# A nanobody against a Parcubacteria phosphoribosyltransferase domain

The target is a phosphoribosyltransferase domain-containing protein from the Parcubacteria group, possibly just one domain of it. The site combines a helical stretch with a neighbouring loop, and the binder is a 116-residue nanobody, numbered sequentially along its chain.

Target: MNEIVHTPNGTVEIYSWKEFQSDMYEKMLPALESIHAIQPFTSVWGPPRGGLFAAGIISYWFDIALYIHPKTNEESMLVVDDIADTGKTLSRFLPLEKRRYTIATLFYHRQSSVVPTIWLREKTTDWIKFPWERKMTPD

Starting nanobody: EVQLVESGGGQVETGGSLRLSCQASGSLSSAHINAWFRQRPGKEREFVATIEWEGDETTYGSSVKGRFTISRDNAKSTVYLQMNSLKPEDTAVYYCYAFSAGDFSWGQGTQVTVSS

Here is the predicted structure of the unmutated complex.
């Protein structure tokens, strides 16, 4: 269960390194292994900066290329991000008829224009402080 | 909220067969993907088999292909792993796993021991 902290700018949910590790190894990676068995990934991209943390782990786990820049014509590229909040960054990977990317996120905000293939936790109105961030909230 | 319960493990001789069951409840009683993983002694957890609901696609790890069969009984919300021609190297704790977007669960595991 994540810690909730009150700040002058609102309520913050703390997402710790321990929770990130647990989420990756107990939920995200097993789910991706199951999908990979059906349709193998050959590469992974995570929108920098927040997406890189999960993408790095996935790149090592599957021994697949980690892209810094996405390839929009490569359906075997896994797209992974820390959160699908507005959906703007991820919207260019939505299915268009026969094209189908797997999109995975740690968090999903129901207001997002993109529904990931996999998401682990629902974001509410609280701001999420990811373990790699130094600031409690963005300025 | 969602629980997966494995059963059917036990001890069997080389060449024997076992059938594992994984009963799901709640939101995962009709999960998009069901899978079996195993953890052999001193080894990392490894993928065994998966079944996808919509495409009725099944896929197997190379070490079990041709010997194991995954199947699903929707009326019972149960996923099975039929394990035939068992070998000592199949000795492991077997875990069922299921997910739909946002919902994930592991079973507690069931021990399979294959004696020489």
């Amino acid at each position: 269960m994540n810690e909730i902290v009150h700040t002058p700018n609102g309520t913050v949910e703390i997402y710790s390194w321990k929770e990130f590790q647990s989420d990756m190894y107990e939920k995200m990676l097993p789910a991706l292994e199951s999908i990979h068995a059906i349709q193998p990934f050959t590469s992974v991209w995570g929108p920098p900066r927040g997406g890189l943390f999960a993408a790095g782990i996935i790149s090592y786990w599957f021994d697949i290329a980690l892209y810094i820049h996405p390839k929009t014509n490569e359906e075997s590229m896994l797209v992974v991000d820390d959160i699908a909040d507005t959906g703007k960054t991820l919207s260019r990977f939505l299915p268009l008829e026969k094209r189908r990317y797997t999109i995975a996120t740690l968090f999903y905000h129901r207001q997002s224009s993109v529904v990931p293939t996999i998401w682990l936790r629902e974001k509410t109105t609280d701001w999420i402080k990811f373990p790699w961030e130094r600031k409690m909230t963005p300025d | 909220e969602v629980q997966l319960v494995e059963s059917g493990g036990g001890q069997v001789e080389t060449g024997g067969s076992l059938r594992l069951s994984c009963q799901a409840s709640g939101s995962l009683s009709s999960a998009h993907i069901n899978a079996w993983f195993r953890q052999r002694p001193g080894k990392e957890r490894e993928f065994v088999a998966t079944i996808e609901w919509e495409g009725d696609e099944t896929t197997y790890g190379s070490s079990v292909k041709g010997r194991f069969t995954i199947s699903r009984d929707n009326a019972k919300s149960t996923v099975y792993l039929q394990m035939n021609s068992l070998k000592p190297e199949d000795t492991a704790v077997y875990y069922c796993y299921a997910f739909s977007a946002g919902d994930f669960s592991w079973g507690q595991g069931t021990q399979v021991t294959v004696s020489s």

The target's helical stretch runs from Tyr25 to Ile38, and its loop from Pro116 to Leu120. Each binding outcome is a computational prediction based on a modelled interface, and the structures too are computed rather than measured. Each mutant is built on and compared with the best design so far, the parent sequence.

## 1. Ile33Thr + Phe99Leu + Phe104Ile

Ile33Thr + Phe99Leu + Phe104Ile likely disfavors complex formation strongly, and no reliable pose emerges. The binder's Ile33 only grazes the helix, but its two CDR3 phenylalanines reach target Ala31 and Ile118, with Phe104 also covering Lys27, Trp119 and Leu120. Smaller aliphatic groups may leave this surface poorly filled.

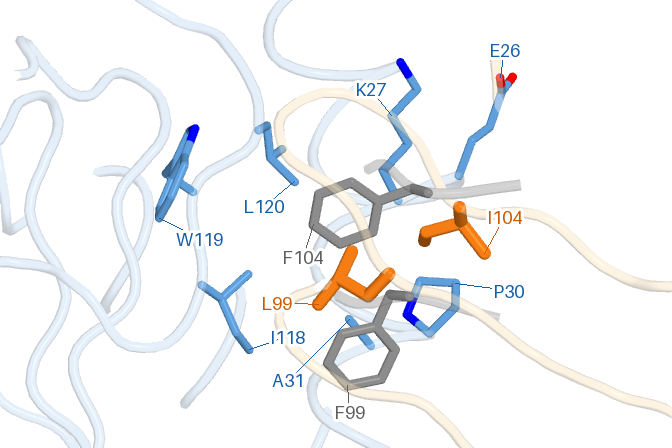
Phe104Ile and Phe99Leu near target Lys27, Ala31 and Ile118 to Leu120, with old side chains gray, new ones orange and target residues blue. In every panel, a dashed line is a polar contact in that particular model; some don't hold up in repeat predictions, and the text doesn't count them.

## 2. Glu52Met

For Glu52Met, the predicted effect on binding is neutral. In CDR2, methionine settles against target Ile38, which glutamate merely brushes. But binder Phe99 loses target Ile35 and binder Phe104 loses target Ile118, so gains and losses may cancel. The parent sequence stays.

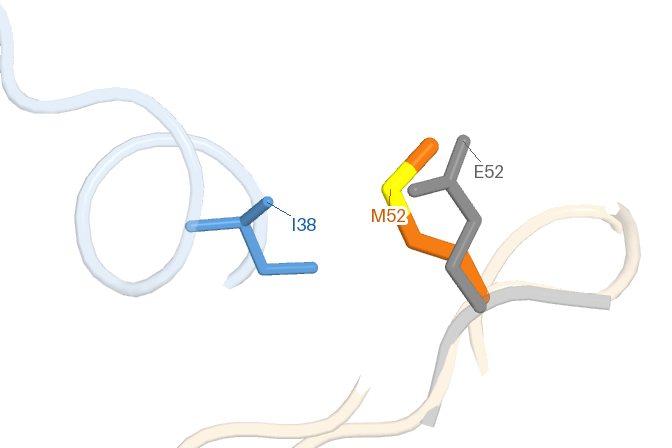
Glu52Met beside target Ile38.

## 3. Thr59Val + Phe99Leu + Phe104Pro

The computed outcome of Thr59Val + Phe99Leu + Phe104Pro is a large loss of binding, without a credible complex. Valine keeps the shape of binder Thr59, which rests on target Ala37. The likelier trouble is the removal of both CDR3 rings again, with proline also constraining the backbone.

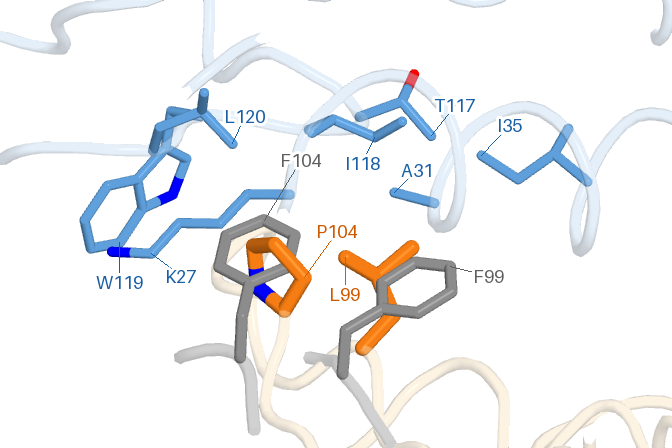
Phe104Pro and Phe99Leu near target Lys27, Ala31, Ile118 and Trp119.

## 4. Glu52Leu + Phe99Glu

Under Glu52Leu + Phe99Glu, predicted binding is better, and this becomes the parent sequence. Binder Leu52 makes a hydrophobic contact with target Ile38, while Glu99 only skims target Ala31 and Ile118, where the ring sat firmly. Binder Ile33 now engages target Ala31 and Ile35, and binder Glu57 reaches Ile38. Closer packing along the helix may outweigh the lost ring, though neither mutation is tested alone.

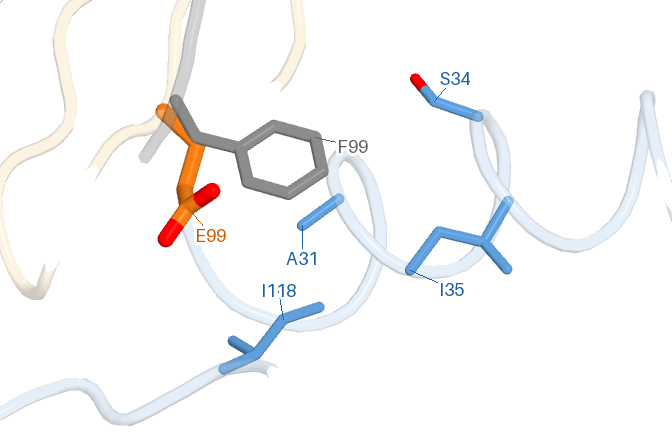
Phe99Glu near target Ala31, Ser34, Ile35 and Ile118.

## 5. Ala35Tyr

Modelled affinity after Ala35Tyr stands far below that of the parent sequence, and the binder has no dependable placement. Its Ala35, in CDR1, lies just within reach of target Ser34. There is probably no room for a tyrosine ring so close to the helix.

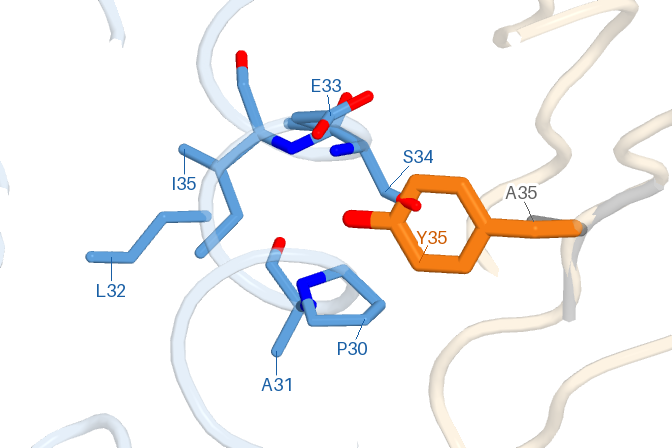
Ala35Tyr laid onto the parent pose, near target Pro30 to Ile35.

## 6. Phe104Glu

Phe104Glu likely disfavors complex formation severely, leaving the pose unresolved. With glutamate at 99, binder Phe104 is the remaining phenylalanine on target Lys27, Ile118, Trp119 and Leu120. A carboxylate could in principle pair with the lysine, but it seems a poor substitute on this largely nonpolar patch.

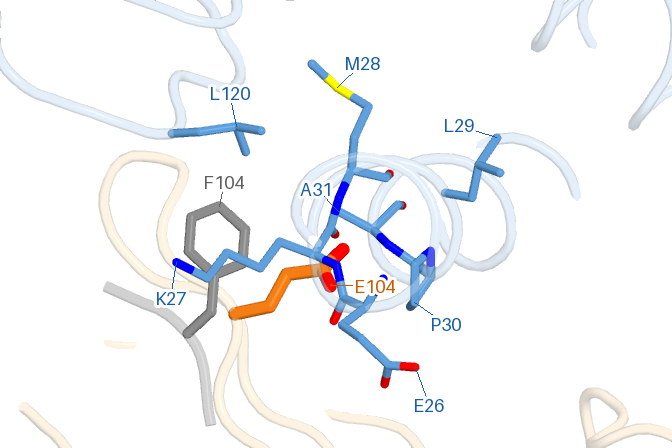
Phe104Glu laid onto the parent pose, near target Glu26, Lys27 and Leu120.

## 7. Thr50Gln + Gly102Leu + Phe104Leu

For Thr50Gln + Gly102Leu + Phe104Leu, the prediction is strongly unfavorable, with no convincing binding mode. Binder Thr50 fits against target Ser34 and Ile38, and binder Gly102 skirts target Trp119 and Leu120. Enlarging either could crowd the interface, and leucine at 104 lacks the ring's broad face. The effects cannot be separated.

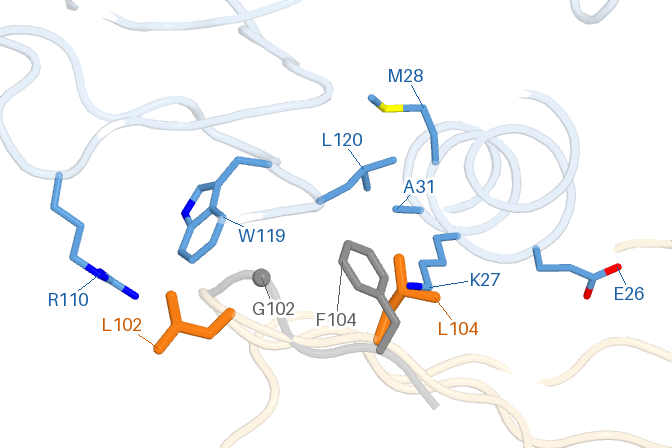
Phe104Leu and Gly102Leu laid onto the parent pose, near target Lys27, Trp119 and Leu120.

## 8. Ala101Leu + Gly102Asp + Phe104His

The expected outcome of Ala101Leu + Gly102Asp + Phe104His is a major loss of binding, and the model cannot place the nanobody with assurance. Binder Ala101 and Gly102 lightly touch target Trp119. Added bulk and charge there may disturb CDR3, while histidine offers a smaller, more polar ring than Phe104.

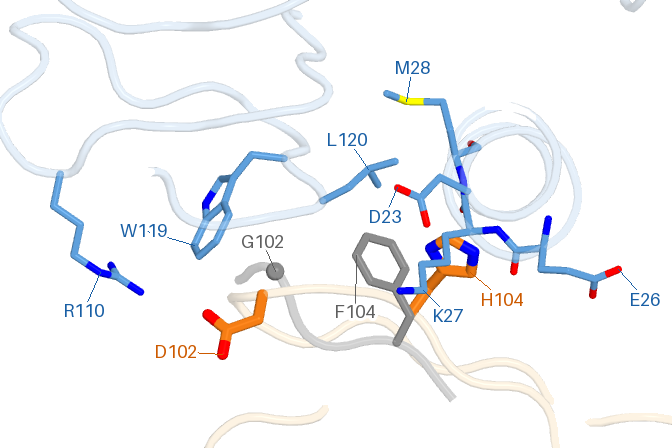
Phe104His and Gly102Asp laid onto the parent pose, near target Lys27, Arg110, Trp119 and Leu120.

## 9. Tyr97Thr + Ala101Asp + Gly102Ser

Under Tyr97Thr + Ala101Asp + Gly102Ser, computed binding is much worse and the pose uncertain. Binder Tyr97 hydrogen-bonds to the backbone of target Lys27 and Ala31 and lies against Pro30 and Ala31. Threonine is probably too short for that job, although the two changes beside target Trp119 may contribute.

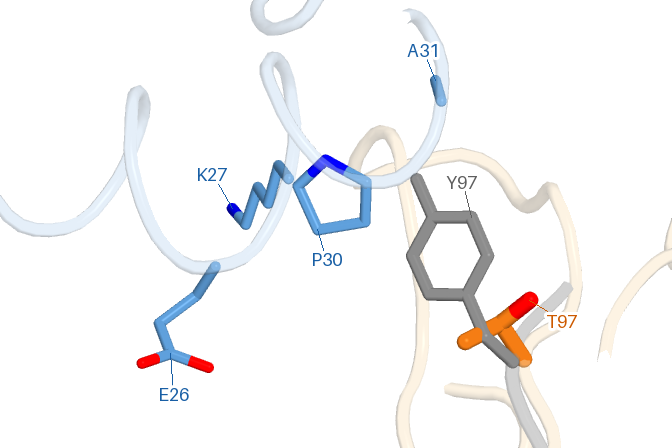
Tyr97Thr laid onto the parent pose, near target Lys27, Pro30 and Ala31.

## 10. Glu54Asp + Phe104Glu

Predicted affinity after Glu54Asp + Phe104Glu falls well below that of the parent sequence, again without a trustworthy complex. Binder Glu54 has no persistent target contact. Phe104Glu alone already gives this result, so losing the ring seems explanation enough.

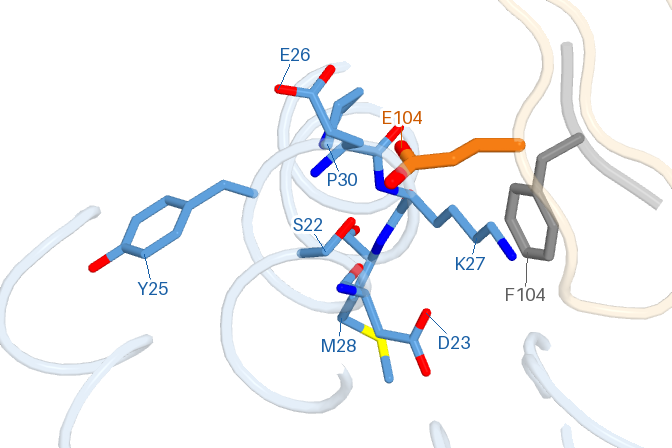
Phe104Glu laid onto the parent pose, near target Asp23, Glu26 and Lys27.

## 11. Ala101Asn

Ala101Asn likely favors complex formation and is carried forward. Like alanine, the asparagine makes only glancing contact with target Trp119. The one new interaction is elsewhere, a hydrogen bond from binder Trp106 to target Glu26. CDR3 may shift subtly, but the local contacts do not explain the gain.

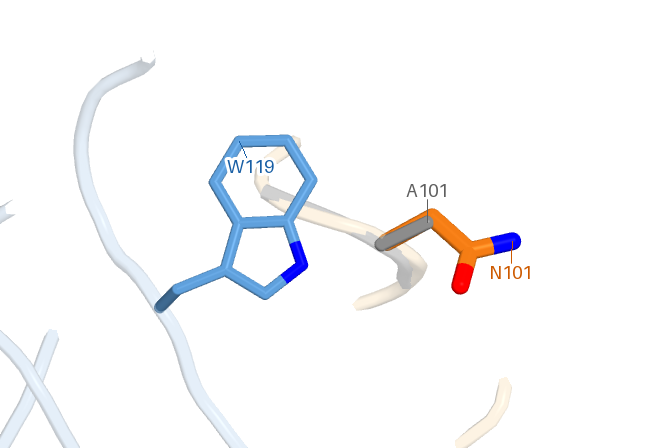
Ala101Asn beside target Trp119.

## 12. Phe104Tyr

For Phe104Tyr, the computed verdict is sharply unfavorable, and no well-defined pose remains. The mutation adds just a hydroxyl to the binder ring lying among target Lys27, Ile118, Trp119 and Leu120. That suggests a snug fit here, with little room or no suitable partner for a polar tip.

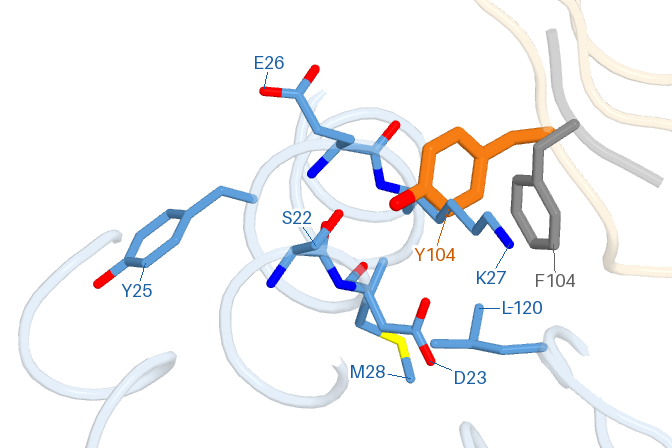
Phe104Tyr laid onto the parent pose, near target Asp23, Lys27, Met28 and Leu120.

## 13. Thr58Ser + Thr59Ile + Asn101Gly

The predicted outcome of Thr58Ser + Thr59Ile + Asn101Gly is a steep loss of binding, with the docking left in doubt. Binder Thr58 hardly meets target Ile38, whereas Thr59 rests on Ala37 and Ile38. Isoleucine might crowd that spot, and glycine removes the helpful asparagine and may loosen CDR3.

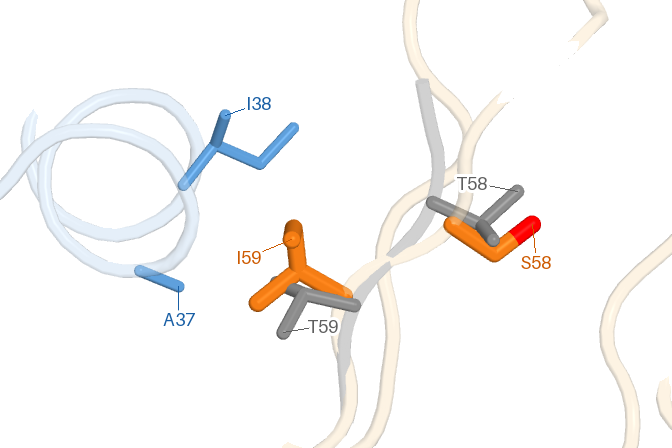
Thr59Ile and Thr58Ser laid onto the parent pose, near target Ala37 and Ile38.

## 14. Thr50Lys

Under Thr50Lys, modelled binding is far worse, and no plausible arrangement stands out. The binder's compact threonine sits against target Ser34 and Ile38. Lysine probably brings too much length and an awkwardly buried charge, consistent with the poor showing of the mutant containing Thr50Gln.

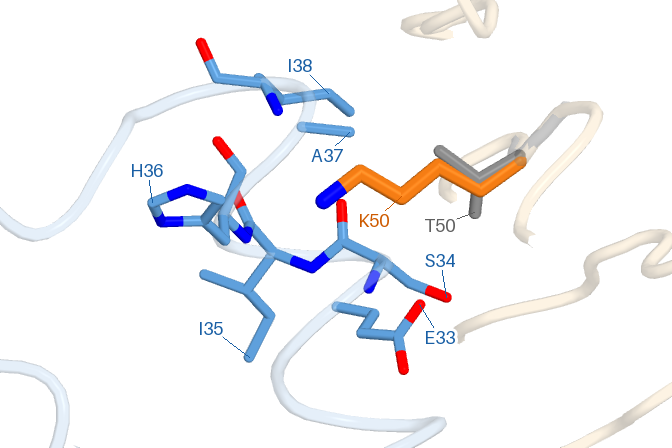
Thr50Lys laid onto the parent pose, near target Ser34, Ala37 and Ile38.

## 15. Glu57Asp + Glu99Phe + Phe104Ala

Predicted affinity after Glu57Asp + Glu99Phe + Phe104Ala stands above that of the parent sequence, which this mutant replaces. Binder Asp57 draws back from target Ile38, and Ala104 keeps only target Lys27. The restored Phe99, however, covers target Ala31, Ile118 and Leu120. Binder Asn101 now lies against Ile118 and hydrogen-bonds to the backbone of target Thr117 and Trp119.

The earlier mutants that replace Phe104 all lack phenylalanine at 99. Here Phe99 seems to take over the hydrophobic role, while the small alanine may let CDR3 approach the target loop. No single mutation can be given the credit.

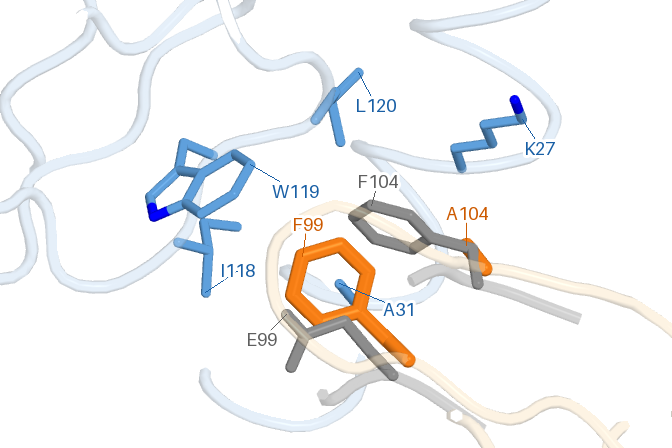
Phe104Ala and Glu99Phe near target Lys27, Ala31, Ile118, Trp119 and Leu120.

## 16. Leu52Gln + Tyr97Val + Gly102Asn

Leu52Gln + Tyr97Val + Gly102Asn likely disfavors complex formation heavily, yielding no reliable structure. Glutamine puts a polar group by target Ile38, and valine cannot make binder Tyr97's side-chain hydrogen bonds to the helix. Asparagine may also distort the backbone pairing between binder Gly102 and target Trp119. Any of these could matter.

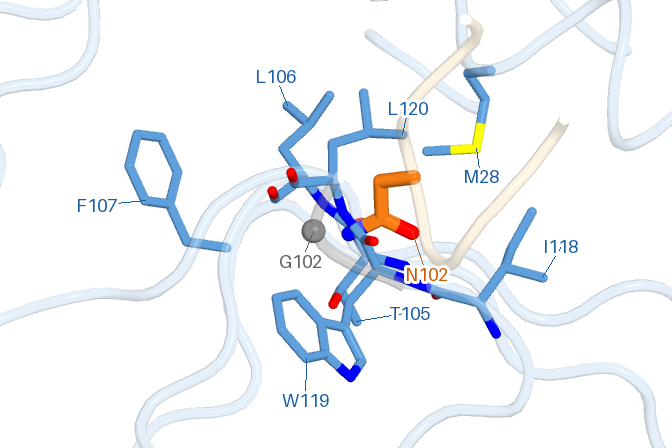
Gly102Asn laid onto the parent pose, near target Ile118, Trp119 and Leu120.

## 17. Gly55Ser + Thr58Ile

For Gly55Ser + Thr58Ile, the predicted effect is neutral, and the parent sequence stays. Neither CDR2 position keeps a lasting contact with the target before or after mutation, which probably explains the tolerance.

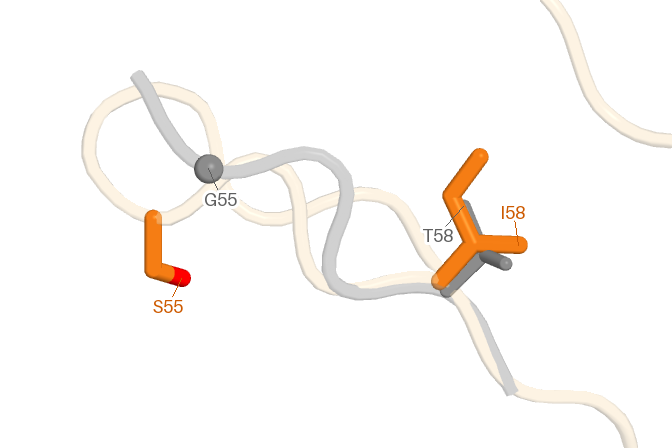
Thr58Ile and Gly55Ser, with no target residue near enough to draw.

## The resulting design

The best design is mutant 15, which differs from the start by Glu52Leu + Glu57Asp + Ala101Asn + Phe104Ala. It has a confidently modelled interface and is predicted to bind far better than the starting nanobody.

Final nanobody: EVQLVESGGGQVETGGSLRLSCQASGSLSSAHINAWFRQRPGKEREFVATILWEGDDTTYGSSVKGRFTISRDNAKSTVYLQMNSLKPEDTAVYYCYAFSNGDASWGQGTQVTVSS

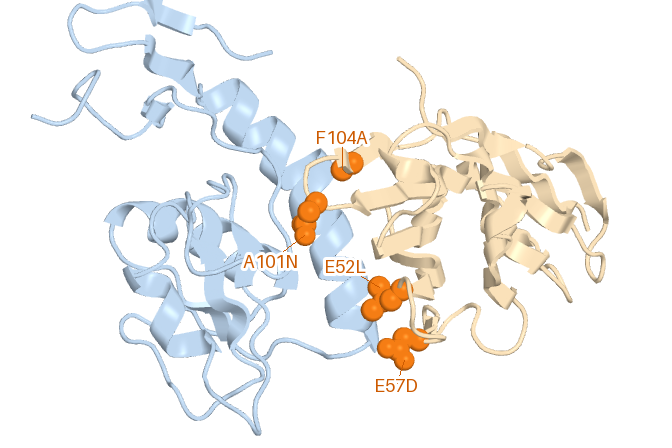
The final complex, with the target pale blue, the binder pale orange and side chains that differ from the start as orange spheres.

## What this target wants

Along the target helix, the predictions favor aromatic cover and hydrogen bonds to the backbone. Binder Tyr97 and Trp106 supply both around target Glu26 to Ala31, supported by framework Arg45, Phe37 and Phe47, which are never varied here. Near target Ile38, the favored binder has a hydrophobic Leu52 and compact threonines at 50 and 59, with its Ile33 against target Ala31 and Ile35.

At the target loop, the predictions favor a phenylalanine from binder position 99 or 104 against Ile118 and Leu120. The best arrangement combines Phe99 and a small Ala104 with Asn101 and Gly102, which hydrogen-bond to the loop's backbone.

The models argue against leaving both 99 and 104 without phenylalanine, even with tyrosine at 104, and against a bulky residue at binder position 35 or a long, charged one at 50. Binder Tyr97 and Gly102 also look worth keeping, though they are only replaced alongside other mutations.